Shaping a nanobody against a DUF1905 domain protein

Target, a DUF1905 domain-containing protein from Actinomycetes: MDVDFEARLRLWDARKHDSWTFVDLPTDLADEIADAAEGVSRGFGSVRVEATIGTTTWRTSIFPGAETYVLPIKAAVRRRESVEAGDVARVRLRLVDVDGPA

Starting nanobody: EVQLVESGGGLVQAGGSLRLSCAASGFTFDDVDMYWYRQAPGKEREWVAAIFDDNFEFYADSVKGRFTISRDNSKNTVYLQMNSLKPEDTAVYYCNVEDFDLAGRTANYWGQGTQVTVSS

Structure prediction before any mutation:
């Protein structure tokens, strides 16, 4: 399943450090992702994804937030794509399967 | 060679606590995100917690307020402190690593797991 959306990068108040940058998924996409994840997810809550912003693609997870999934945007991705909290980015996600232990 | 070795599991009564450890080797520990998953008999593996390379933490709703993930980069180790344990927490617990630079499934490494059993 592939999804494509625009979202504003926001700072997250983390207990362990100053702040983490993330995007919220549109709530209608969250419902679609939850339905699709039944076929590819190996657990409840988080969904493993391949994320793309601009030319950078990376593997990560989306996590349940207060109202929708949240996608953390790693510092390395933000540097490569020259984005920061407050910017709007176009995000593509592809749901991926998580292999089990060997 | 990447290795992840979980330890700290065991038998504990409901309301008790356990601390799981995952010792990692074979990769640059500081740059990766670390995950805990669990799998109960007859159920699918489920995500429990994650800690990112800058120590940002995420938790499944079922464990929020009871479990705490942490990491010690000097020891290449991630921990899961489990408090107020319930029988439904009974599972094999696995640590998992995801490498940022990889787009393939071969970057997704798992430990062999450690059994946690919570008696009522």
């Amino acid at each position: 399943m592939d999804v494509d959306f625009e979202a504003r990068l926001r700072l997250w108040d983390a207990r362990k450090h100053d702040s983490w940058t993330f995007v919220d998924l549109p709530t209608d996409l969250a419902d679609e992702i939850a339905d699709a994840a039944e076929g590819v997810s190996r657990g409840f809550g988080s969904v493993r994804v391949e994320a793309t912003i601009g030319t950078t693609t990376w593997r990560t997870s989306i996590f349940p937030g207060a109202e929708t999934y949240v996608l953390p945007i790693k510092a390395a991705v933000r540097r490569r794509e020259s984005v920061e909290a407050g910017d709007v980015a176009r995000v593509r996600l592809r749901l991926v399967d998580v292999d089990g232990p060997a | 060679e990447v290795q992840l070795v979980e330890s700290g599991g065991g038998l504990v009564q409901a309301g008790g606590s356990l601390r799981l450890s995952c010792a990692a080797s074979g990769f640059t520990f500081d740059d990766v995100d670390m995950y805990w998953y669990r799998q109960a008999p007859g159920k699918e593996r489920e995500w429990v917690a994650a800690i990112f390379d800058d120590n940002f933490e995420f938790y499944a709703d079922s464990v929020k307020g009871r479990f705490t993930i942490s990491r010690d980069n000097s020891k290449n180790t991630v921990y899961l402190q489990m408090n107020s344990l319930k029988p439904e927490d009974t599972a094999v617990y696995y640590c998992n690593v995801e490498d940022f630079d990889l787009a393939g499934r071969t970057a997704n490494y798992w430990g062999q797991g450690t059994q946690v059993t919570v008696s009522s």

The site centers on the target's strand residues R48, W58, R59, S61 and F63, flanked by the loop residues W20 and K74 and a helix containing A76. Numbering is sequential along each chain. Replacements are always in the binder, and the residues they touch are the target's. Every structure and effect on binding here comes from a computer model, not from measurement.

What does Y59E do to a CDR2 tyrosine that grazes the target's R15?

Prediction: Affinity decreases, and the starting sequence remains the working design. The model cannot place this candidate reliably, so its contacts and the cause are uncertain.

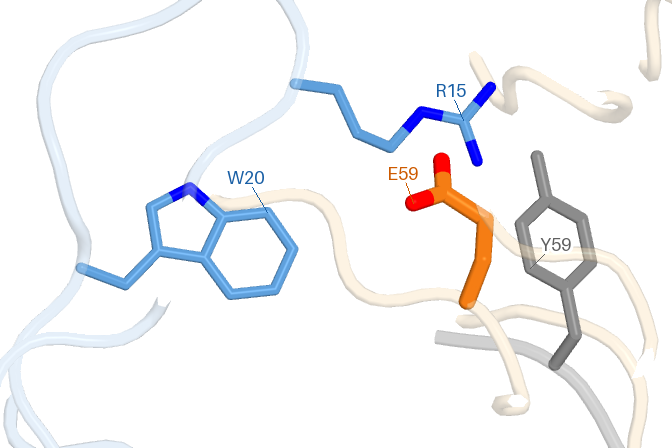
Y59E beside target R15 and W20, with the old side chain gray, the new one orange and target residues blue. Dashes in these pictures mark polar contacts in a single prediction; the text goes by what most predictions agree on, which may be fewer bonds.

What about F100L and G104L in CDR3, where F100 rests against W58, K74 and V77 and G104 has no regular partner?

Prediction: Computed affinity is about unchanged, and neither is kept. L100 loses those contacts while L104 reaches T57, so loss and gain may cancel.

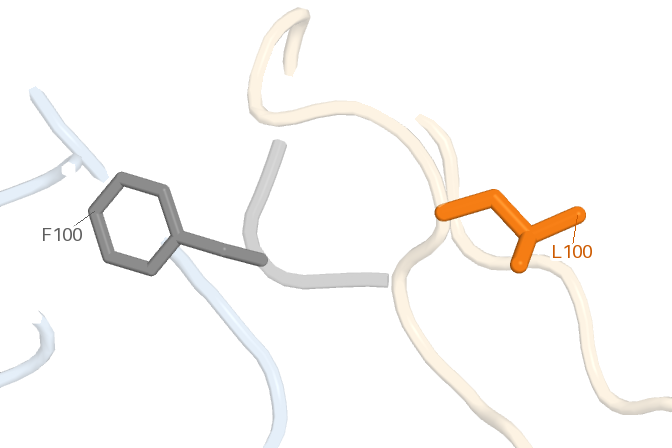
F100L, with the old binder laid onto the new pose.

How do D54K and D101T fare? In CDR2, D54 lies against W20 and makes a backbone hydrogen bond with H17, while D101 in CDR3 has no lasting contact.

Prediction: Affinity increases, and both enter the working design. K54 finds no stable partner and T101 merely brushes T57, so the contacts do not explain the gain.

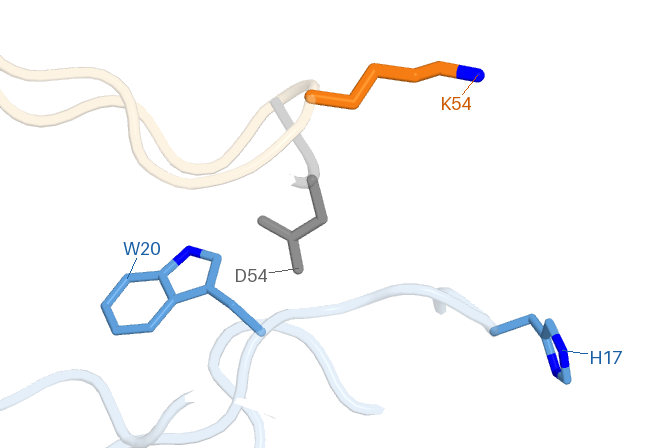
D54K with target H17 and W20.

What happens with F56L, at a CDR2 ring that leans on W20?

Prediction: The replacement is computed to be favorable and is kept. L56 touches F22 and P72 as well as W20, and the binder's F58 also reaches F22. The smaller, branched side chain probably fits this hydrophobic patch better.

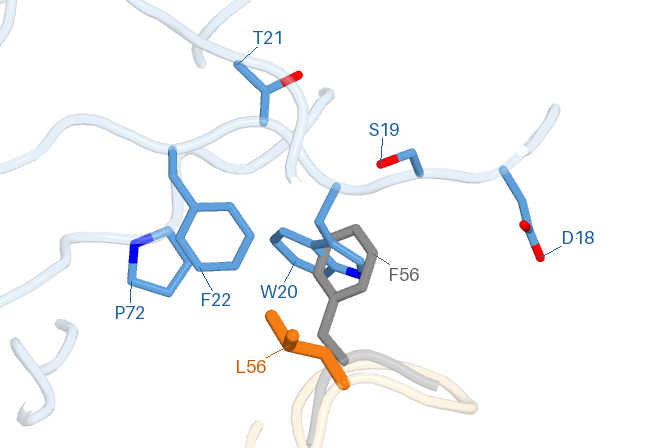
F56L with target W20, F22, P72 and their neighbors.

What follows from D53E and L102E, where D53 in CDR2 touches W20 and L102 in CDR3 touches A76?

Prediction: Affinity holds roughly level, and the working design stays. E53 adds a backbone hydrogen bond with W20 and E102 forms a salt bridge with R80. Hydrogen bonds from the binder's R45 and W110 to the target's tail disappear, perhaps offsetting this.

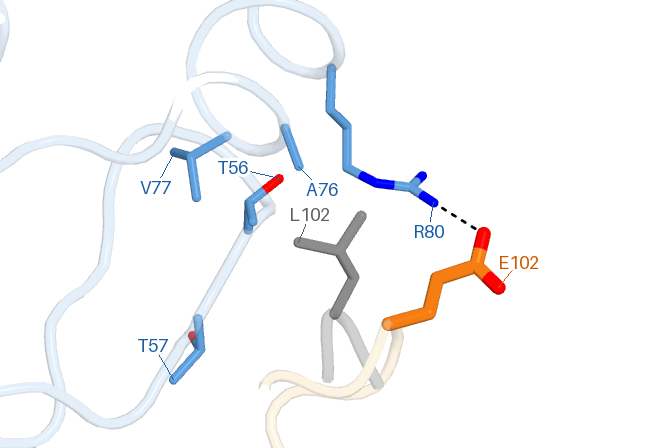
L102E with target A76, V77, R80 and nearby residues.

And if D53E and L102E come with F29L and E98L? F29 in CDR1 is off the interface, while E98 in CDR3 forms a salt bridge with R48 and touches R59.

Prediction: Computed affinity increases, and all four carry forward. L98 lies across R48, R59 and T60, E53 and E102 make backbone hydrogen bonds with W20 and R80, and L29 remains out of contact. Since D53E and L102E were neutral as a pair, E98L is the likeliest contributor, though F29L cannot be excluded. Arginine's long carbon chain can make a good surface for leucine.

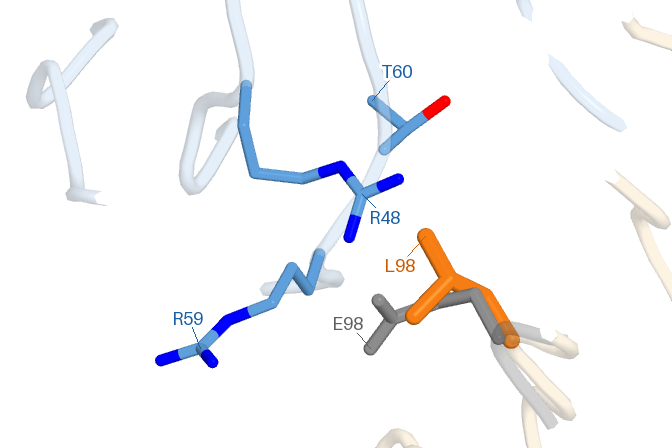
E98L with target R48, R59 and T60.

How does the design respond to Y35V, K54R, L56F and N96T? Y35 in CDR1 hydrogen-bonds to S61 and covers F63, K54 meets D18 and W20, L56 touches W20 and F22, and N96 in CDR3 hydrogen-bonds to R48.

Prediction: Affinity decreases sharply, and the candidate is dropped. The pose shifts, V35 and T96 lose their partners, and F56 keeps only W20. R54 gains a salt bridge with D18, apparently too little to offset the lost central hydrogen bonds and the reversal of F56L.

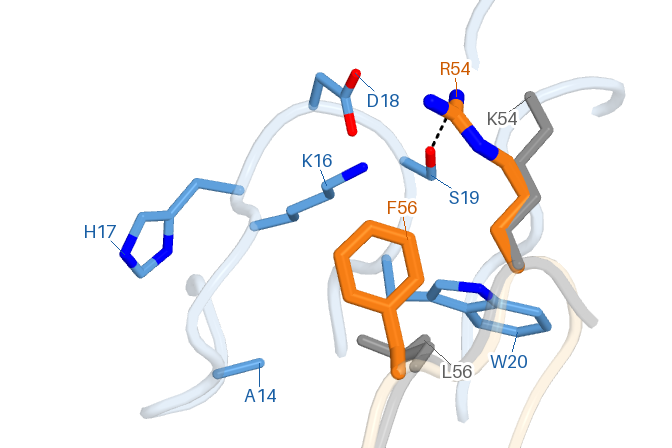
L56F and K54R near target H17, D18 and W20, with the old binder laid onto the new pose.

What of N96G, L98I, F100N and T106I, all in CDR3? N96 bonds to R48, L98 spans R48, R59 and T60, F100 sits among W58, K74 and the helix, and T106 bonds to the backbone of R59.

Prediction: The set is computed to be strongly unfavorable and is discarded. G96 and I106 lose contact, I98 retains only R48, and N100 only K74. The loop probably suffers from giving up hydrogen bonds and hydrophobic cover at once.

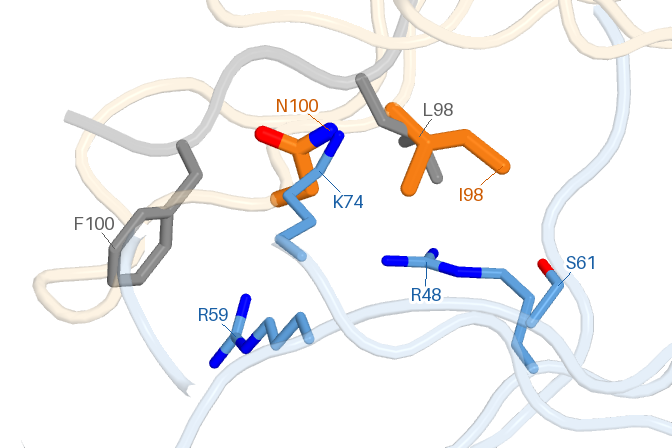
F100N and L98I with target R48, R59, S61 and K74, the old binder laid onto the new pose.

What comes of F52L, F100L and A107L? F52 in CDR2 touches W20, F63 and P72, F100 occupies its site by W58 and the helix, and A107 in CDR3 has no partner.

Prediction: Affinity increases, giving a new working design. L52 keeps W20 and F63, L100 keeps W58 and A76, and L107 stays clear of the target. The binder's D33, Y37 and W47 gain packing against K74, R48 and P64. Smaller side chains may let that face settle closer, but no single replacement can be credited.

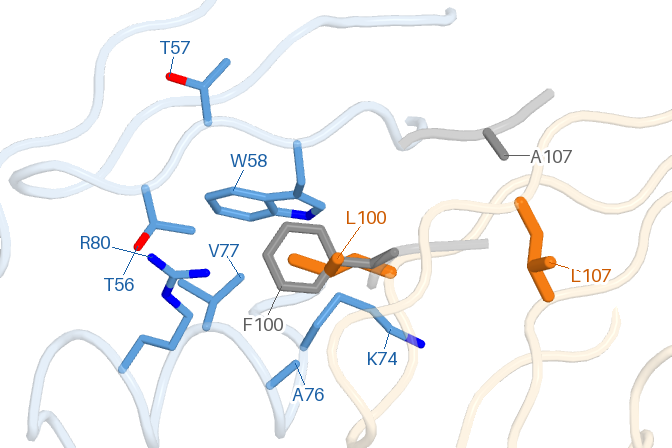
F100L and A107L, with target W58, K74, A76 and surrounding residues.

Where do K54R, N55G, D99Y and N108E lead? K54 now skims D18, S19 and W20, and N55 has no partner. In CDR3, the binder's D99 forms a salt bridge with K74, and N108 hydrogen-bonds to the target's own D99.

Prediction: Computed affinity decreases, so none is retained. E108 pairs with R48 and R59, but G55 and Y99 make no lasting contact. R54 bonds to the backbone of D18 while approaching R78, and that repulsion may add to the cost of the lost K74 bridge.

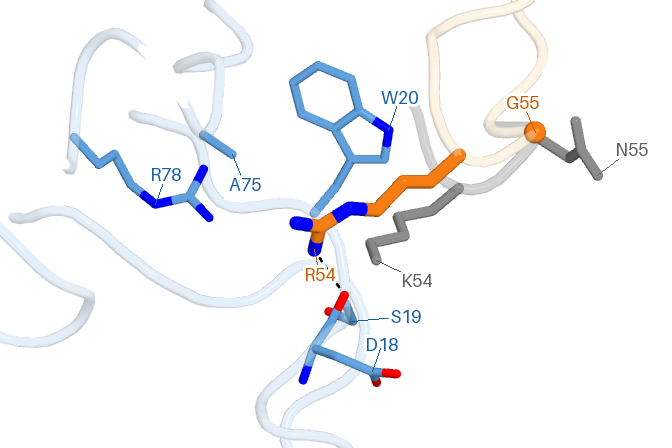
K54R and N55G near target D18, W20 and R78.

What is the effect of D31S and D99S, when the binder's D31 in CDR1 grazes K74 and its D99 pairs with it?

Prediction: Affinity decreases, and both aspartates stay. The serines scarcely reach K74, and the binder's D33 and E53 stop packing against it. Removing two negative charges near this lysine is a plausible cause.

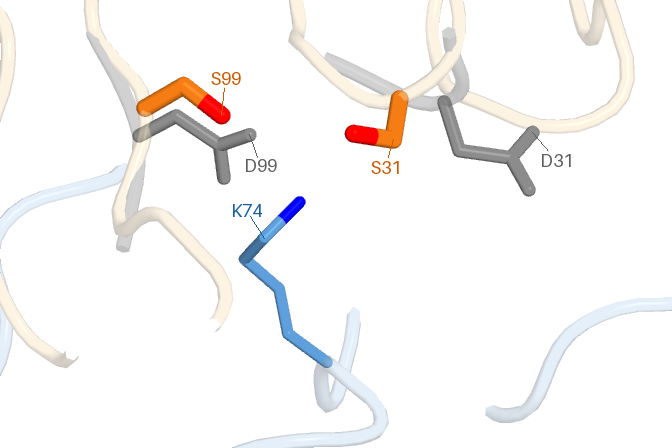
D99S and D31S with target K74.

How about Y35P, L98F and E102L? Y35 holds S61 and F63, L98 covers R48, R59 and T60, and E102 now touches A75 and forms a salt bridge with R79.

Prediction: A large decrease in computed affinity rules this candidate out. F98 keeps the leucine's partners and adds V96, but P35 and L102 lose theirs. Proline cannot supply the tyrosine's hydroxyl and may also distort the binder's strand.

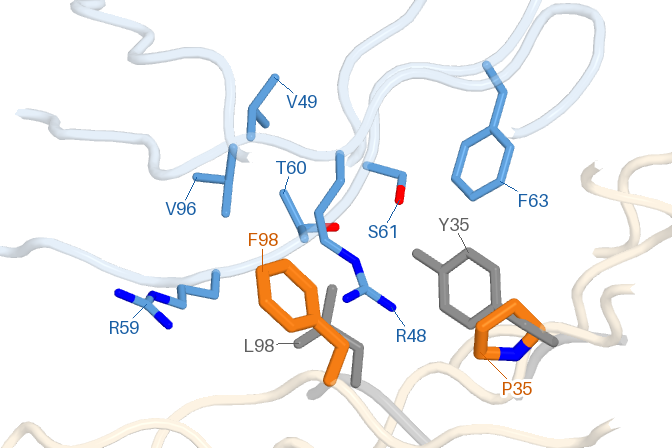
L98F and Y35P with target R48, R59, S61, F63 and neighbors.

What do D30S, M34V, K54R and D99L bring? D30 and M34 in CDR1 are off the interface, K54 skims the W20 loop, and the binder's D99 pairs with K74.

Prediction: Affinity is essentially unchanged, as is the working design. S30, V34 and L99 have no regular partners, while R54 hydrogen-bonds with D18 and W20. These bonds may compensate for the lost salt bridge, which does not appear indispensable.

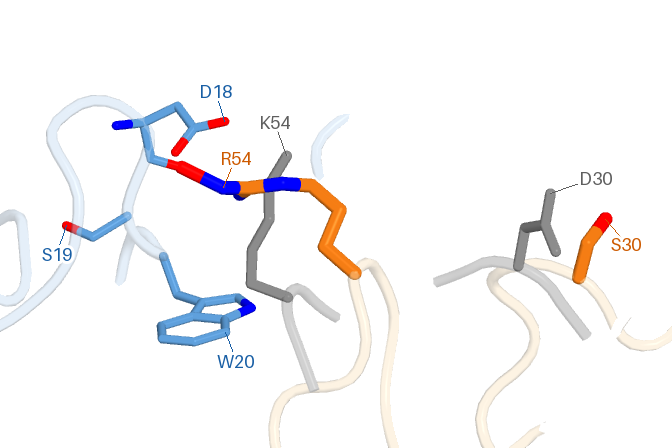
K54R and D30S, with target D18, S19 and W20.

What results from L52M, E53F and E102M? L52 touches W20 and F63, E53 now pairs with K74 and bonds to the backbone of A75, and E102 pairs with R79.

Prediction: The combination is computed to be very unfavorable and is set aside. M52 touches F63 and P72, F53 spreads over W20, P72, I73 and K74, and M102 meets R80. The new packing seems a poor exchange for two salt bridges on this positively charged edge.

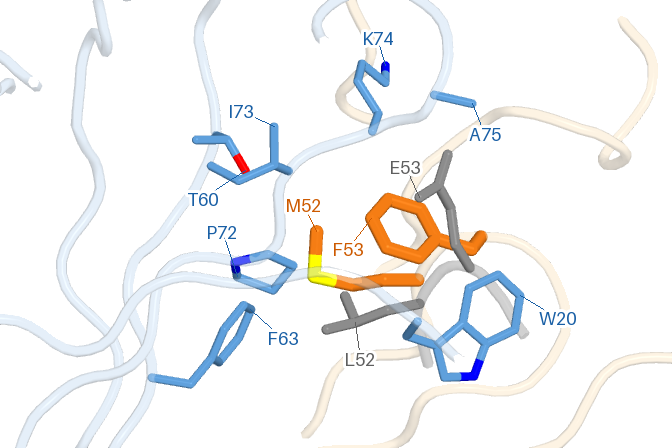
E53F and L52M with target W20, F63, P72, K74 and neighbors.

How do Y35K and F58L play out, given that Y35 holds S61 and F63, and F58 in CDR2 touches W12, W20, F63 and V70?

Prediction: Affinity decreases steeply, and both rings are retained. K35 still reaches S61 and F63 but places a positive charge beside R48, which loses its contacts with the binder's Y37. L58 keeps only F63. Repulsion and thinner packing probably both contribute.

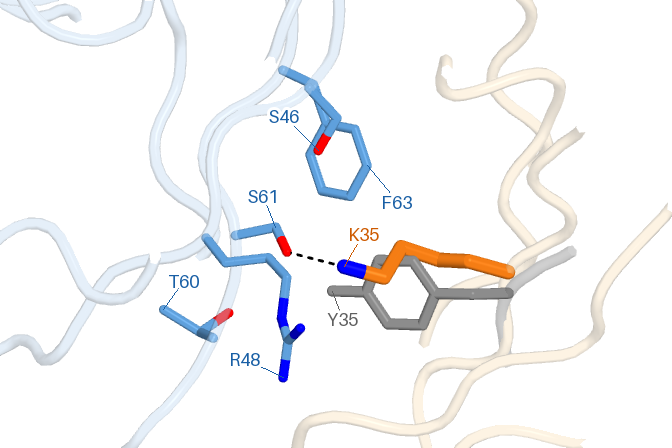
Y35K with target R48, S61, F63 and neighbors.

What changes with D33T, Y35I and L100I? D33 in CDR1 forms a salt bridge with K74, Y35 holds S61 and F63, and L100 touches W58 and A76.

Prediction: Computed affinity decreases, and the candidate is not adopted. I100 packs well against W58, K74 and V77, but T33 and I35 only brush the target. The missing salt bridge and S61 hydrogen bond are the likelier causes.

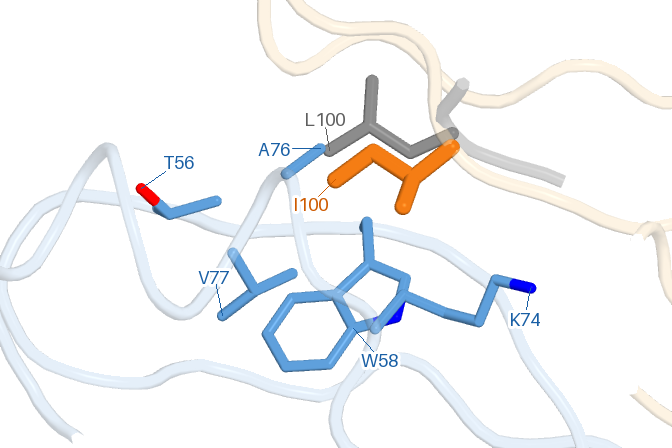
L100I with target W58, K74, A76 and nearby residues.

What about K54L, L98E, E102G and L107E? K54 skims the W20 loop, L98 covers R48, R59 and T60, E102 pairs with R79, and L107 is out of contact.

Prediction: Affinity decreases greatly, and the working design stands. L54 touches D18 and S19, and E98 regains its R48 salt bridge but loses T60. G102 and E107 have no partners. The result fits a preference for leucine at binder position 98, though losing the R79 bridge may also matter.

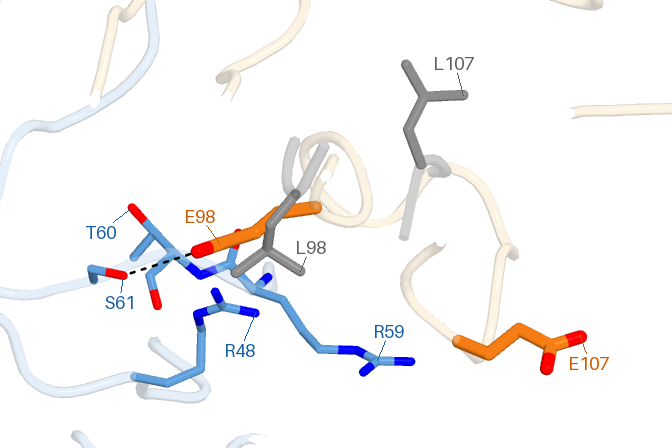
L98E and L107E, with target R48, R59, T60 and S61.

What does M34V do by itself, at a position with no regular target contact?

Prediction: The replacement is computed to be about neutral and is not kept. V34 is likewise out of contact, consistent with a side chain that usually faces a nanobody's core.

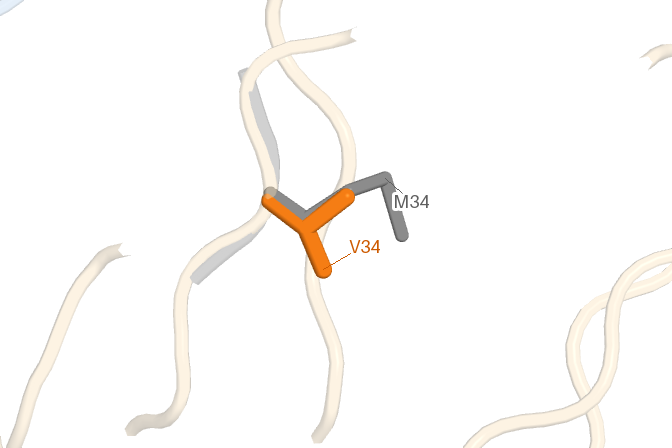
M34V in the binder, with no target residue close enough to draw.

The best design carries F29L, F52L, D53E, D54K, F56L, E98L, F100L, D101T, L102E and A107L. Its interface is modelled with confidence, and its predicted affinity is far above that of the start.

Final nanobody: EVQLVESGGGLVQAGGSLRLSCAASGFTLDDVDMYWYRQAPGKEREWVAAILEKNLEFYADSVKGRFTISRDNSKNTVYLQMNSLKPEDTAVYYCNVLDLTEAGRTLNYWGQGTQVTVSS

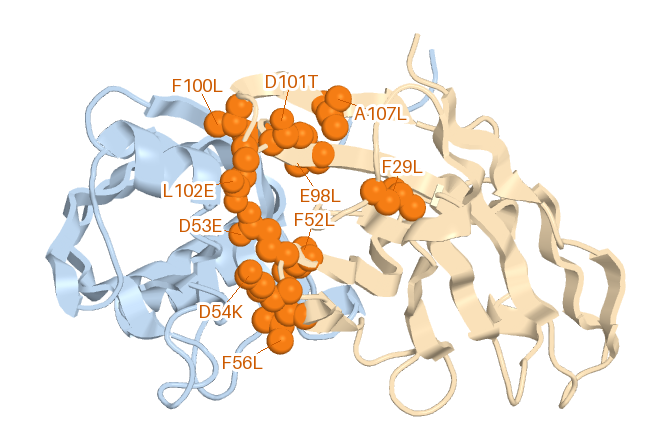
The final complex, with the target pale blue, the binder pale orange and side chains that differ from the start as orange spheres.

At the center of this site, the predictions favor binder Y35 against target S61 and F63, with binder Y37 and N96 hydrogen-bonding to R48. Binder W47 and F58 add aromatic cover around F63, and W110 rests on the target's tail. Leucine suits binder positions 52 and 56 near W20, 98 across R48, R59 and T60, and 100 beside W58. Acidic residues at binder positions 33, 53, 99 and 102 complement target K74 and R79.

The predictions argue against shrinking Y35, F58 or N96, placing positive charge beside R48, or stripping several acids from the edge facing K74 and R79. Most of this evidence comes from combined replacements, so it supports the overall pattern more firmly than any one position.